Mutating a nanobody against a Leucobacter transcriptional regulator

The target is a helix-turn-helix transcriptional regulator from Leucobacter: MTKTKSVAAIEIGRRIREARQKLGISREDLSELSEMETTSIGRIERGESSPAVQSIVRLAFALETDPGQFISGITPDAYAPPSHQLKVRDLIRQRREQFGNGG

Our starting binder is a nanobody, numbered sequentially along its chain: QVQLVESGGGLVQAGGSLRLSCAASGSRRVFRIMGWYRQAPGKERELVAAITLGGITNYADSVKGRFTISRDNAKNTVYLQMNSLKPEDTAVYYCNFGRRGLGWGPDSPDSYWGKGTPVTVSS

Modelled complex:
């Protein structure tokens, strides 16, 4: 399974980790409170998976936080898939080999 | 197997202050609710203050403005700062920790009680 870290997943995970750390509890504590696996919480916090809405609700309740706080201000373009295969830099490199670097 | 240990009680003159502490020992557990109750001789045990994991507090009317509850989640410890003490505050103070309830009562099946620490406020 390909893991793709979106800007959104990274920011949501950062906010969840911050809320947990503010309470002074471990991931194991949050696992018990949310009834989610510790490994799943870890992946969410690191932005390695996008939490389902149910996961966001469970985590928010466990952390005594409004679930909207975890997604506030995130726009749809934060989920745009990264394309490292067809990058502008590769096209610019090809042009540089023919004509030199151009903007 | 979870044991709650209170400390900080004793004898104090009216107008004085005491700070109670209660820490959980034994198996590590996270507690959603921590609180303090008290029981004066011949009276029923009553809620004094309670605090949730995230810091939402509830106080008995008789102690509002004089007592402050706080908790340290990493240490599984609850505190009660008692200021402007009155002879009417004389009681045995008990801590109570609840694992999964959102309630403020002593009868939760997932709750644990300390042995109590006596507080005497002399006039």
């Amino acid at each position: 399974m390909t893991k793709t870290k979106s800007v959104a997943a990274i920011e949501i995970g950062r906010r969840i980790r911050e809320a947990r750390q503010k309470l002074g509890i471990s991931r194991e504590d949050l696992s018990e409170l949310s009834e989610m696996e510790t490994t799943s919480i870890g992946r969410i916090e690191r932005g390695e998976s996008s939490p389902a809405v149910q996961s966001i609700v469970r985590l928010a309740f466990a952390l005594e936080t409004d679930p909207g706080q975890f997604i506030s201000g995130i726009t749809p373009d934060a989920y745009a898939p990264p394309s490292h295969q067809l990058k502008v830099r590769d096209l610019i490199r090809q042009r540089r080999e023919q004509f030199g670097n151009g903007g | 197997q979870v044991q709650l240990v209170e400390s900080g009680g004793g004898l104090v003159q009216a107008g004085g202050s005491l700070r109670l502490s209660c820490a959980a020992s034994g198996s590590r557990r996270v507690f959603r609710i921590m609180g303090w109750y008290r029981q004066a001789p011949g009276k029923e045990r009553e809620l004094v203050a309670a605090i949730t994991l995230g810091g939402i507090t509830n106080y008995a009317d008789s102690v509002k403005g004089r007592f402050t509850i706080s908790r340290d989640n990493a240490k599984n410890t609850v505190y009660l700062q008692m200021n402007s003490l009155k002879p009417e505050d004389t009681a045995v103070y008990y801590c109570n920790f609840g694992r999964r309830g959102l309630g403020w009562g002593p009868d939760s099946p997932d709750s644990y009680w300390g042995k109590g620490t006596p507080v005497t406020v002399s006039s």

Every structure here, and every gain, loss or tie, is computed rather than measured.

1. After Arg28Val in CDR1 and Gly54Asp in CDR2, predicted binding deteriorates sharply. Originally, the binder's Arg28 forms a salt bridge with target Asp29, and its Gly54 backbone hydrogen-bonds to target Glu64. The variant has no reliable placement. Valine cannot pair with an acid, and aspartate may repel Glu64, so either could be responsible.

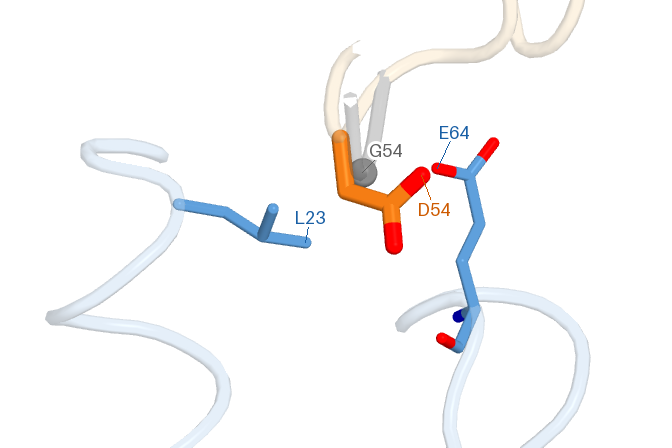
Gly54Asp near target Leu23 and Glu64, with the old side chain gray, the new one orange and target residues blue. Here and below, any dashes link polar atoms that lie close in one sampled model; a bond that most other predictions lack is treated as absent in the text.

2. The likely effect of Thr52Ala with Leu53Phe, both in CDR2, is that predicted binding gets much weaker. Binder Thr52 hydrogen-bonds to target Glu64, while Leu53 rests against target Leu23 and Ile25. With the hydroxyl gone and a possibly oversized ring next door, no convincing complex emerges. We keep the starting design.

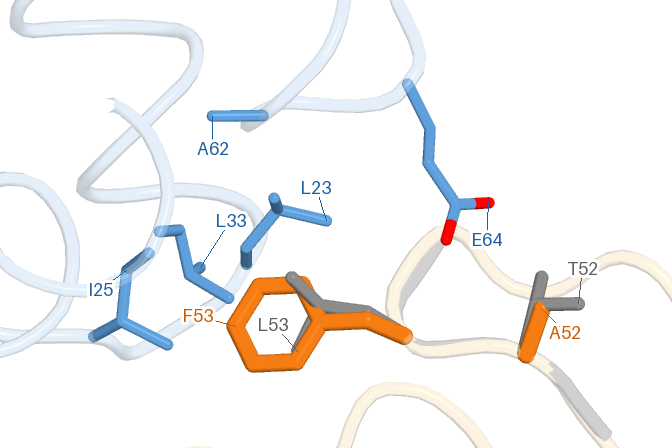
Thr52Ala and Leu53Phe, overlaid on the earlier pose, near target Leu23, Ile25 and Glu64.

3. If we apply Gly55His in CDR2 and Leu102Ile in CDR3, binding is expected to stay about flat. Position 55 only grazes target Glu64 either way. Ile102 gives up leucine's packing against target Phe61, binder Val30 leaves target Glu32, and framework Asn73 loses its hydrogen bond to target Leu23. These contacts may be dispensable, but the starting design stays.

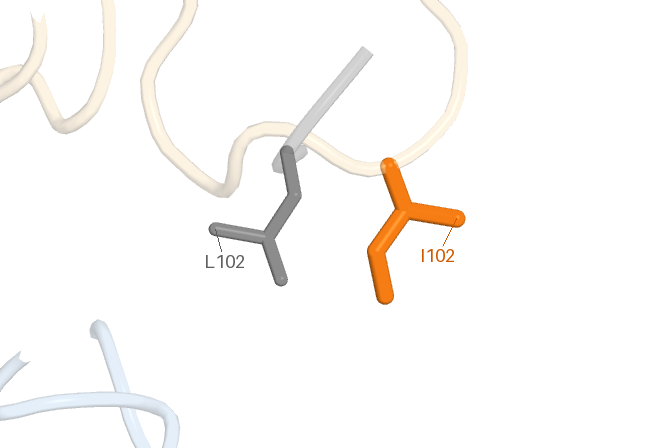
Leu102Ile, with the old binder overlaid on the new pose and no target residue near enough to draw.

4. In predicted binding, Leu53Val with Arg99Leu in CDR3 is an improvement over the running best. The smaller Val53 packs against target Leu33 and Glu64 instead of Leu23 and Ile25, keeping its backbone hydrogen bond to Glu64, and binder Asn73 now meets Ile25. Leu99 forfeits arginine's salt bridge to target Glu32, and binder Arg32 leaves target Phe61. The repacking may outweigh those losses, though we cannot separate the mutations. Both carry forward.

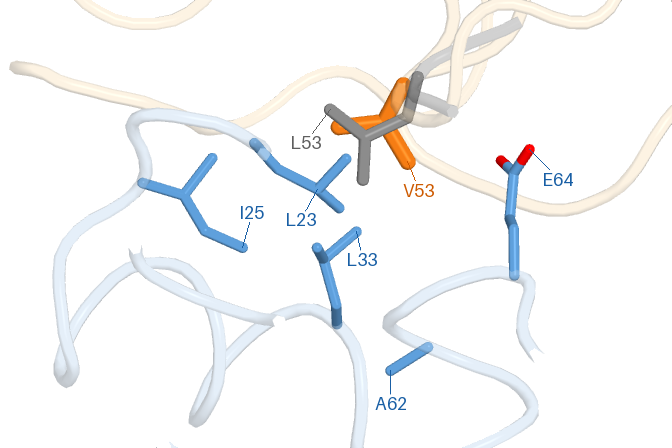
Leu53Val among target Leu23, Ile25, Leu33 and Glu64.

5. Modeling suggests that, upon Leu99Tyr, the binder loses affinity. Leucine and tyrosine alike merely brush target Glu32, so the contacts do not explain the loss. We keep Leu99.

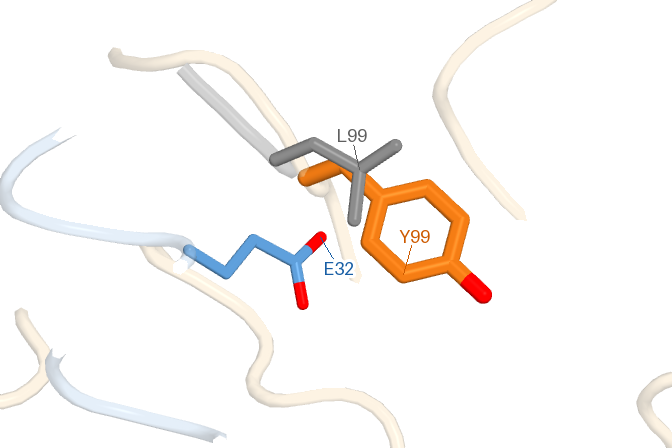
Leu99Tyr beside target Glu32.

6. After Arg28Lys and Arg29Tyr, computed binding deteriorates greatly. In the running best, these CDR1 arginines form salt bridges with target Asp29 and Glu32, respectively. The variant cannot be placed with confidence. Lysine keeps the charge with less reach, and tyrosine drops it altogether, so either might loosen the hold on these acids.

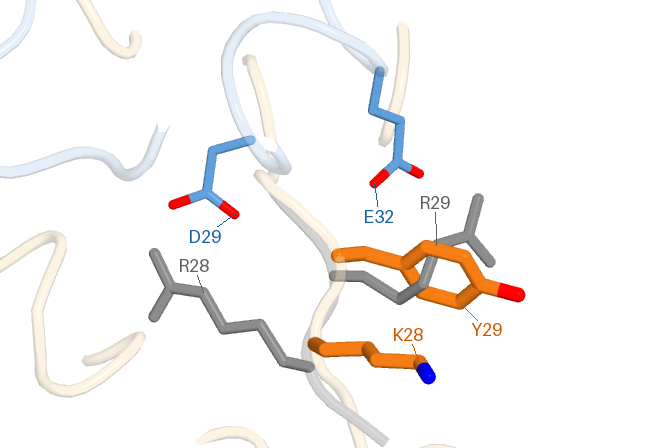
Arg28Lys and Arg29Tyr, overlaid on the earlier pose, beside target Asp29 and Glu32.

7. The expected effect of Arg29Pro alone is that binding gets far weaker. Proline touches target Glu32 but cannot keep the salt bridge, and binder Arg28 loses its own to target Asp29. New contacts, including a bridge from binder Arg100 to Glu32, do not compensate. Proline's rigid backbone may disturb the loop, so charge need not be the whole story.

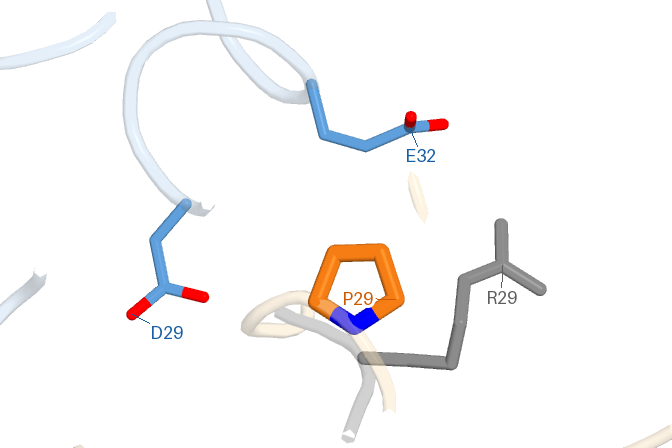
Arg29Pro beside target Asp29 and Glu32.

8. If we apply Thr52Tyr and Gly54His, binding is predicted to fall steeply. Both original residues hydrogen-bond to target Glu64, and the variant finds no dependable pose. The rings may crowd that glutamate, or the loop may need glycine's flexibility.

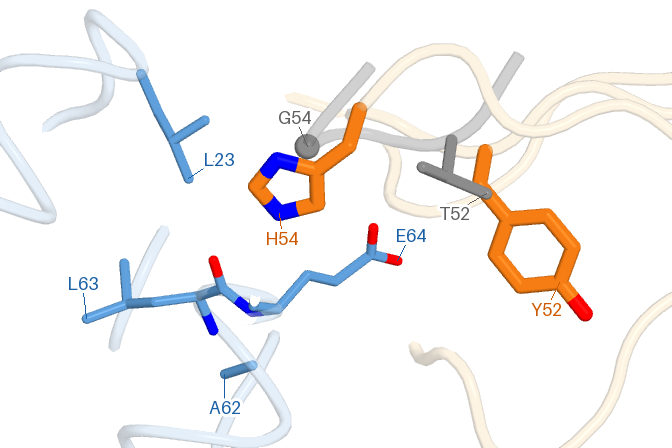
Thr52Tyr and Gly54His near target Leu23, Ala62, Leu63 and Glu64.

9. In modeled binding, Arg28Leu with Arg29Glu is a large step backward from the running best. The arginines that pair with target Asp29 and Glu32 are gone, and the binder's placement becomes uncertain. Plausibly, attraction to this acidic helix has turned into repulsion.

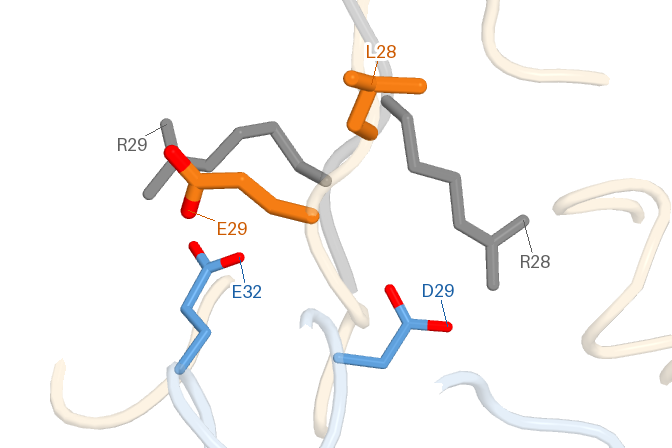
Arg28Leu and Arg29Glu, overlaid on the earlier pose, facing target Asp29 and Glu32.

10. Modeling suggests that, upon Val30Ile in CDR1 and Leu102Gly, the binder gains affinity. Ile30 lies against target Asp29, Glu32 and Leu33, as valine does, perhaps filling the space better. Position 102 by now has no lasting contact, as leucine or glycine. Meanwhile, binder Arg32 leaves target Leu33 for a hydrogen bond to the target's Phe61 backbone and a salt bridge with its Glu64. Neither mutation can claim the gain alone, and both join the running best.

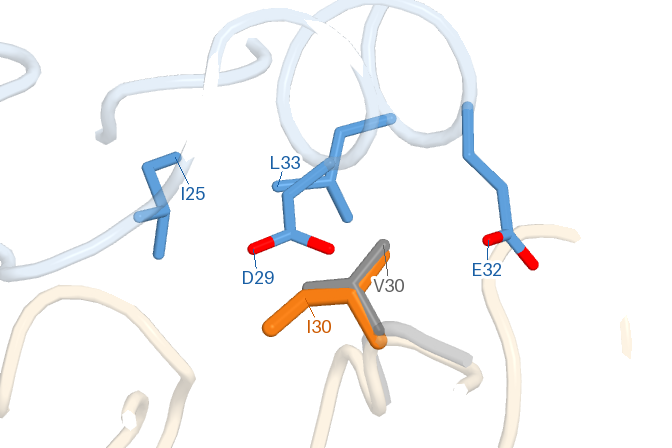
Val30Ile among target Ile25, Asp29, Glu32 and Leu33.

11. After Arg28Asn, predicted binding deteriorates severely. A short, neutral amide cannot reproduce arginine's salt bridge to target Asp29, and no trustworthy complex appears. Because this mutation comes alone, it is our clearest evidence that Arg28 matters.

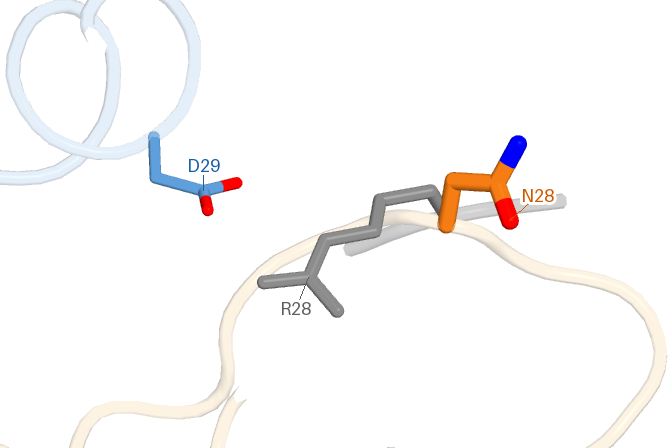
Arg28Asn beside target Asp29.

12. The predicted effect of Thr52Arg is that binding gets stronger. Threonine's hydrogen bond to target Glu64 gives way to a salt bridge and packing against the same residue. Binder Arg32 returns from target Phe61 and Glu64 to Leu33, and binder Arg100 loses a bridge to target Glu35. A long, positive side chain apparently suits Glu64 well enough to cover any cost. Arg52 carries forward.

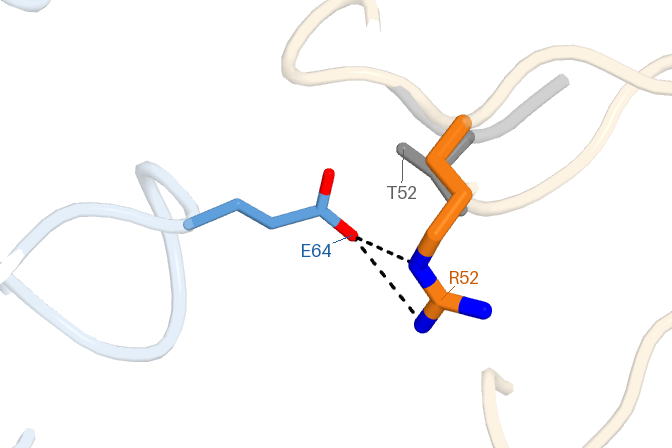
Thr52Arg beside target Glu64.

13. If we apply Arg52Thr and Val53Leu, restoring the original CDR2, binding is expected to go down a long way. The salt bridge to target Glu64 reverts to a hydrogen bond, and position 53 packs against target Leu23 and Leu33 instead of Leu33 and Glu64. Variant 12 suggests that losing arginine explains some of the drop, and the bulkier leucine may add to it.

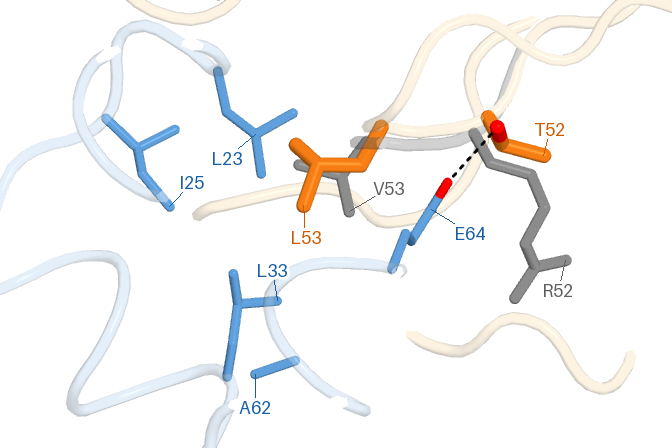
Arg52Thr and Val53Leu near target Leu23, Leu33 and Glu64.

14. In computed binding, Ile30Asn with Arg32Ile is a major step back from the running best. Binder Ile30 and Arg32 both lean on target Leu33, and the arginine also hydrogen-bonds to its backbone. The variant has no well-defined pose. Polar asparagine probably suits that leucine poorly, and isoleucine's side chain cannot supply the hydrogen bond.

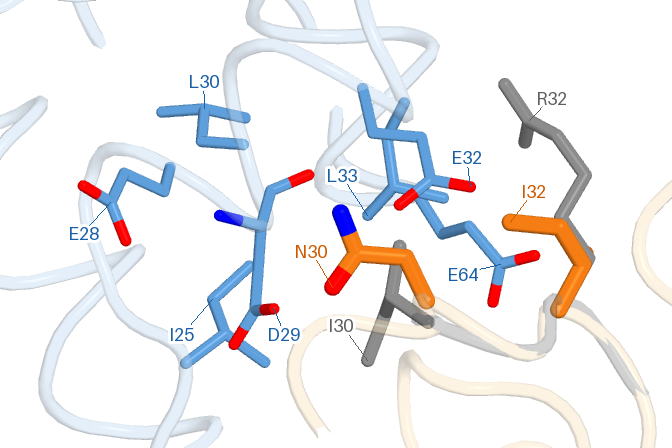
Ile30Asn and Arg32Ile, overlaid on the earlier pose, near target Asp29, Glu32, Leu33 and Glu64.

15. Modeling suggests that, upon Ile30Leu and Arg52Lys, the binder loses much of its affinity. Beforehand, Ile30 fits against target Asp29, Glu32 and Leu33, and Arg52 pairs with target Glu64; afterward, the arrangement is unresolved. Hydrophobicity and charge are preserved, so shape may matter, whether in isoleucine's branching, arginine's broad tip or both.

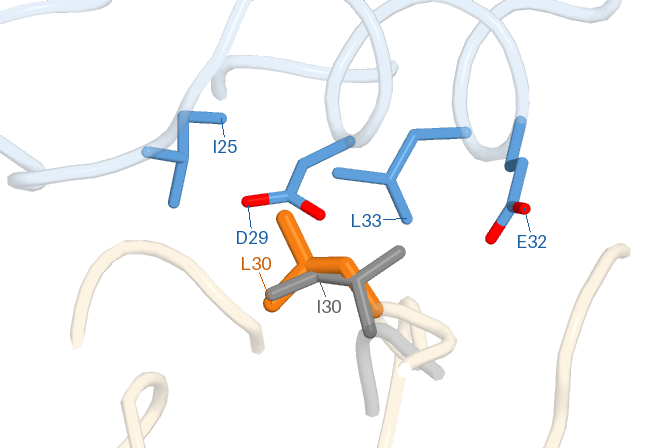
Ile30Leu among target Ile25, Asp29, Glu32 and Leu33.

16. After Arg28Leu and Ile30Met, predicted binding deteriorates sharply. Leucine cannot form the salt bridge to target Asp29, flexible methionine may fit the helix less snugly than isoleucine, and no reliable pose results. Given variant 11, losing Arg28 could be enough.

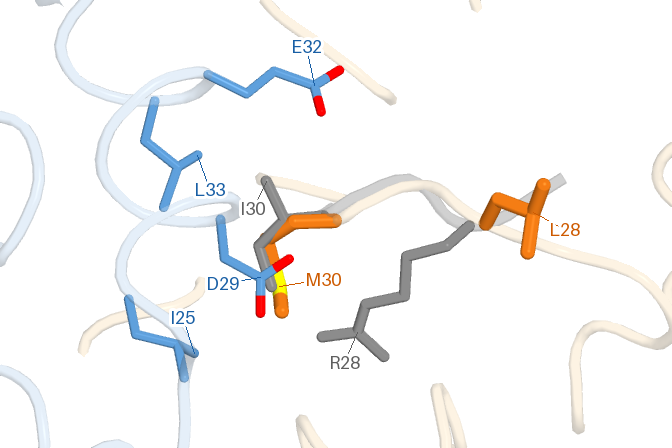
Arg28Leu and Ile30Met near target Ile25, Asp29, Glu32 and Leu33.

The best design overall is variant 12, which carries Val30Ile, Thr52Arg, Leu53Val, Arg99Leu and Leu102Gly. It has a confidently modeled interface and is predicted to bind far better than the start.

Its sequence is: QVQLVESGGGLVQAGGSLRLSCAASGSRRIFRIMGWYRQAPGKERELVAAIRVGGITNYADSVKGRFTISRDNAKNTVYLQMNSLKPEDTAVYYCNFGLRGGGWGPDSPDSYWGKGTPVTVSS

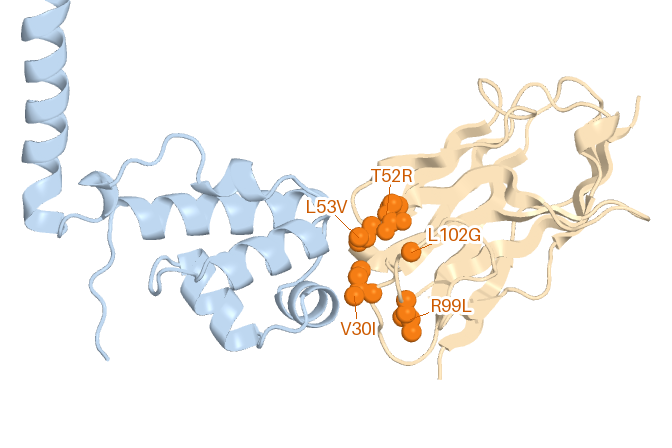
The final complex, with the target pale blue, the binder pale orange and side chains that differ from the start as orange spheres.

So what does this target want? The predictions favor arginines facing its acids: binder Arg28 at Asp29, Arg29 at Glu32 and Arg52 at Glu64, each supported by a single-mutation variant. Against target Leu33 they favor compact, branched hydrophobic side chains, Ile30 and Val53, although neither is tested alone. The binder completes the interface with Arg32 on the target's Leu33 and its backbone, the Gly54 backbone bonded to target Glu64, and Asn73 at target Leu23 and Ile25. Binder positions 99 and 102 appear not to need firm target contact, though tyrosine at 99 fares worse than leucine.

The predictions disfavor replacing Arg28 or putting proline at binder position 29. More tentatively, since the evidence comes from paired mutations, they argue against aromatic rings at 52 to 54, acids at 29 or 54, and a polar residue at 30. Even lysine for arginine, or leucine for Ile30, should not be assumed harmless.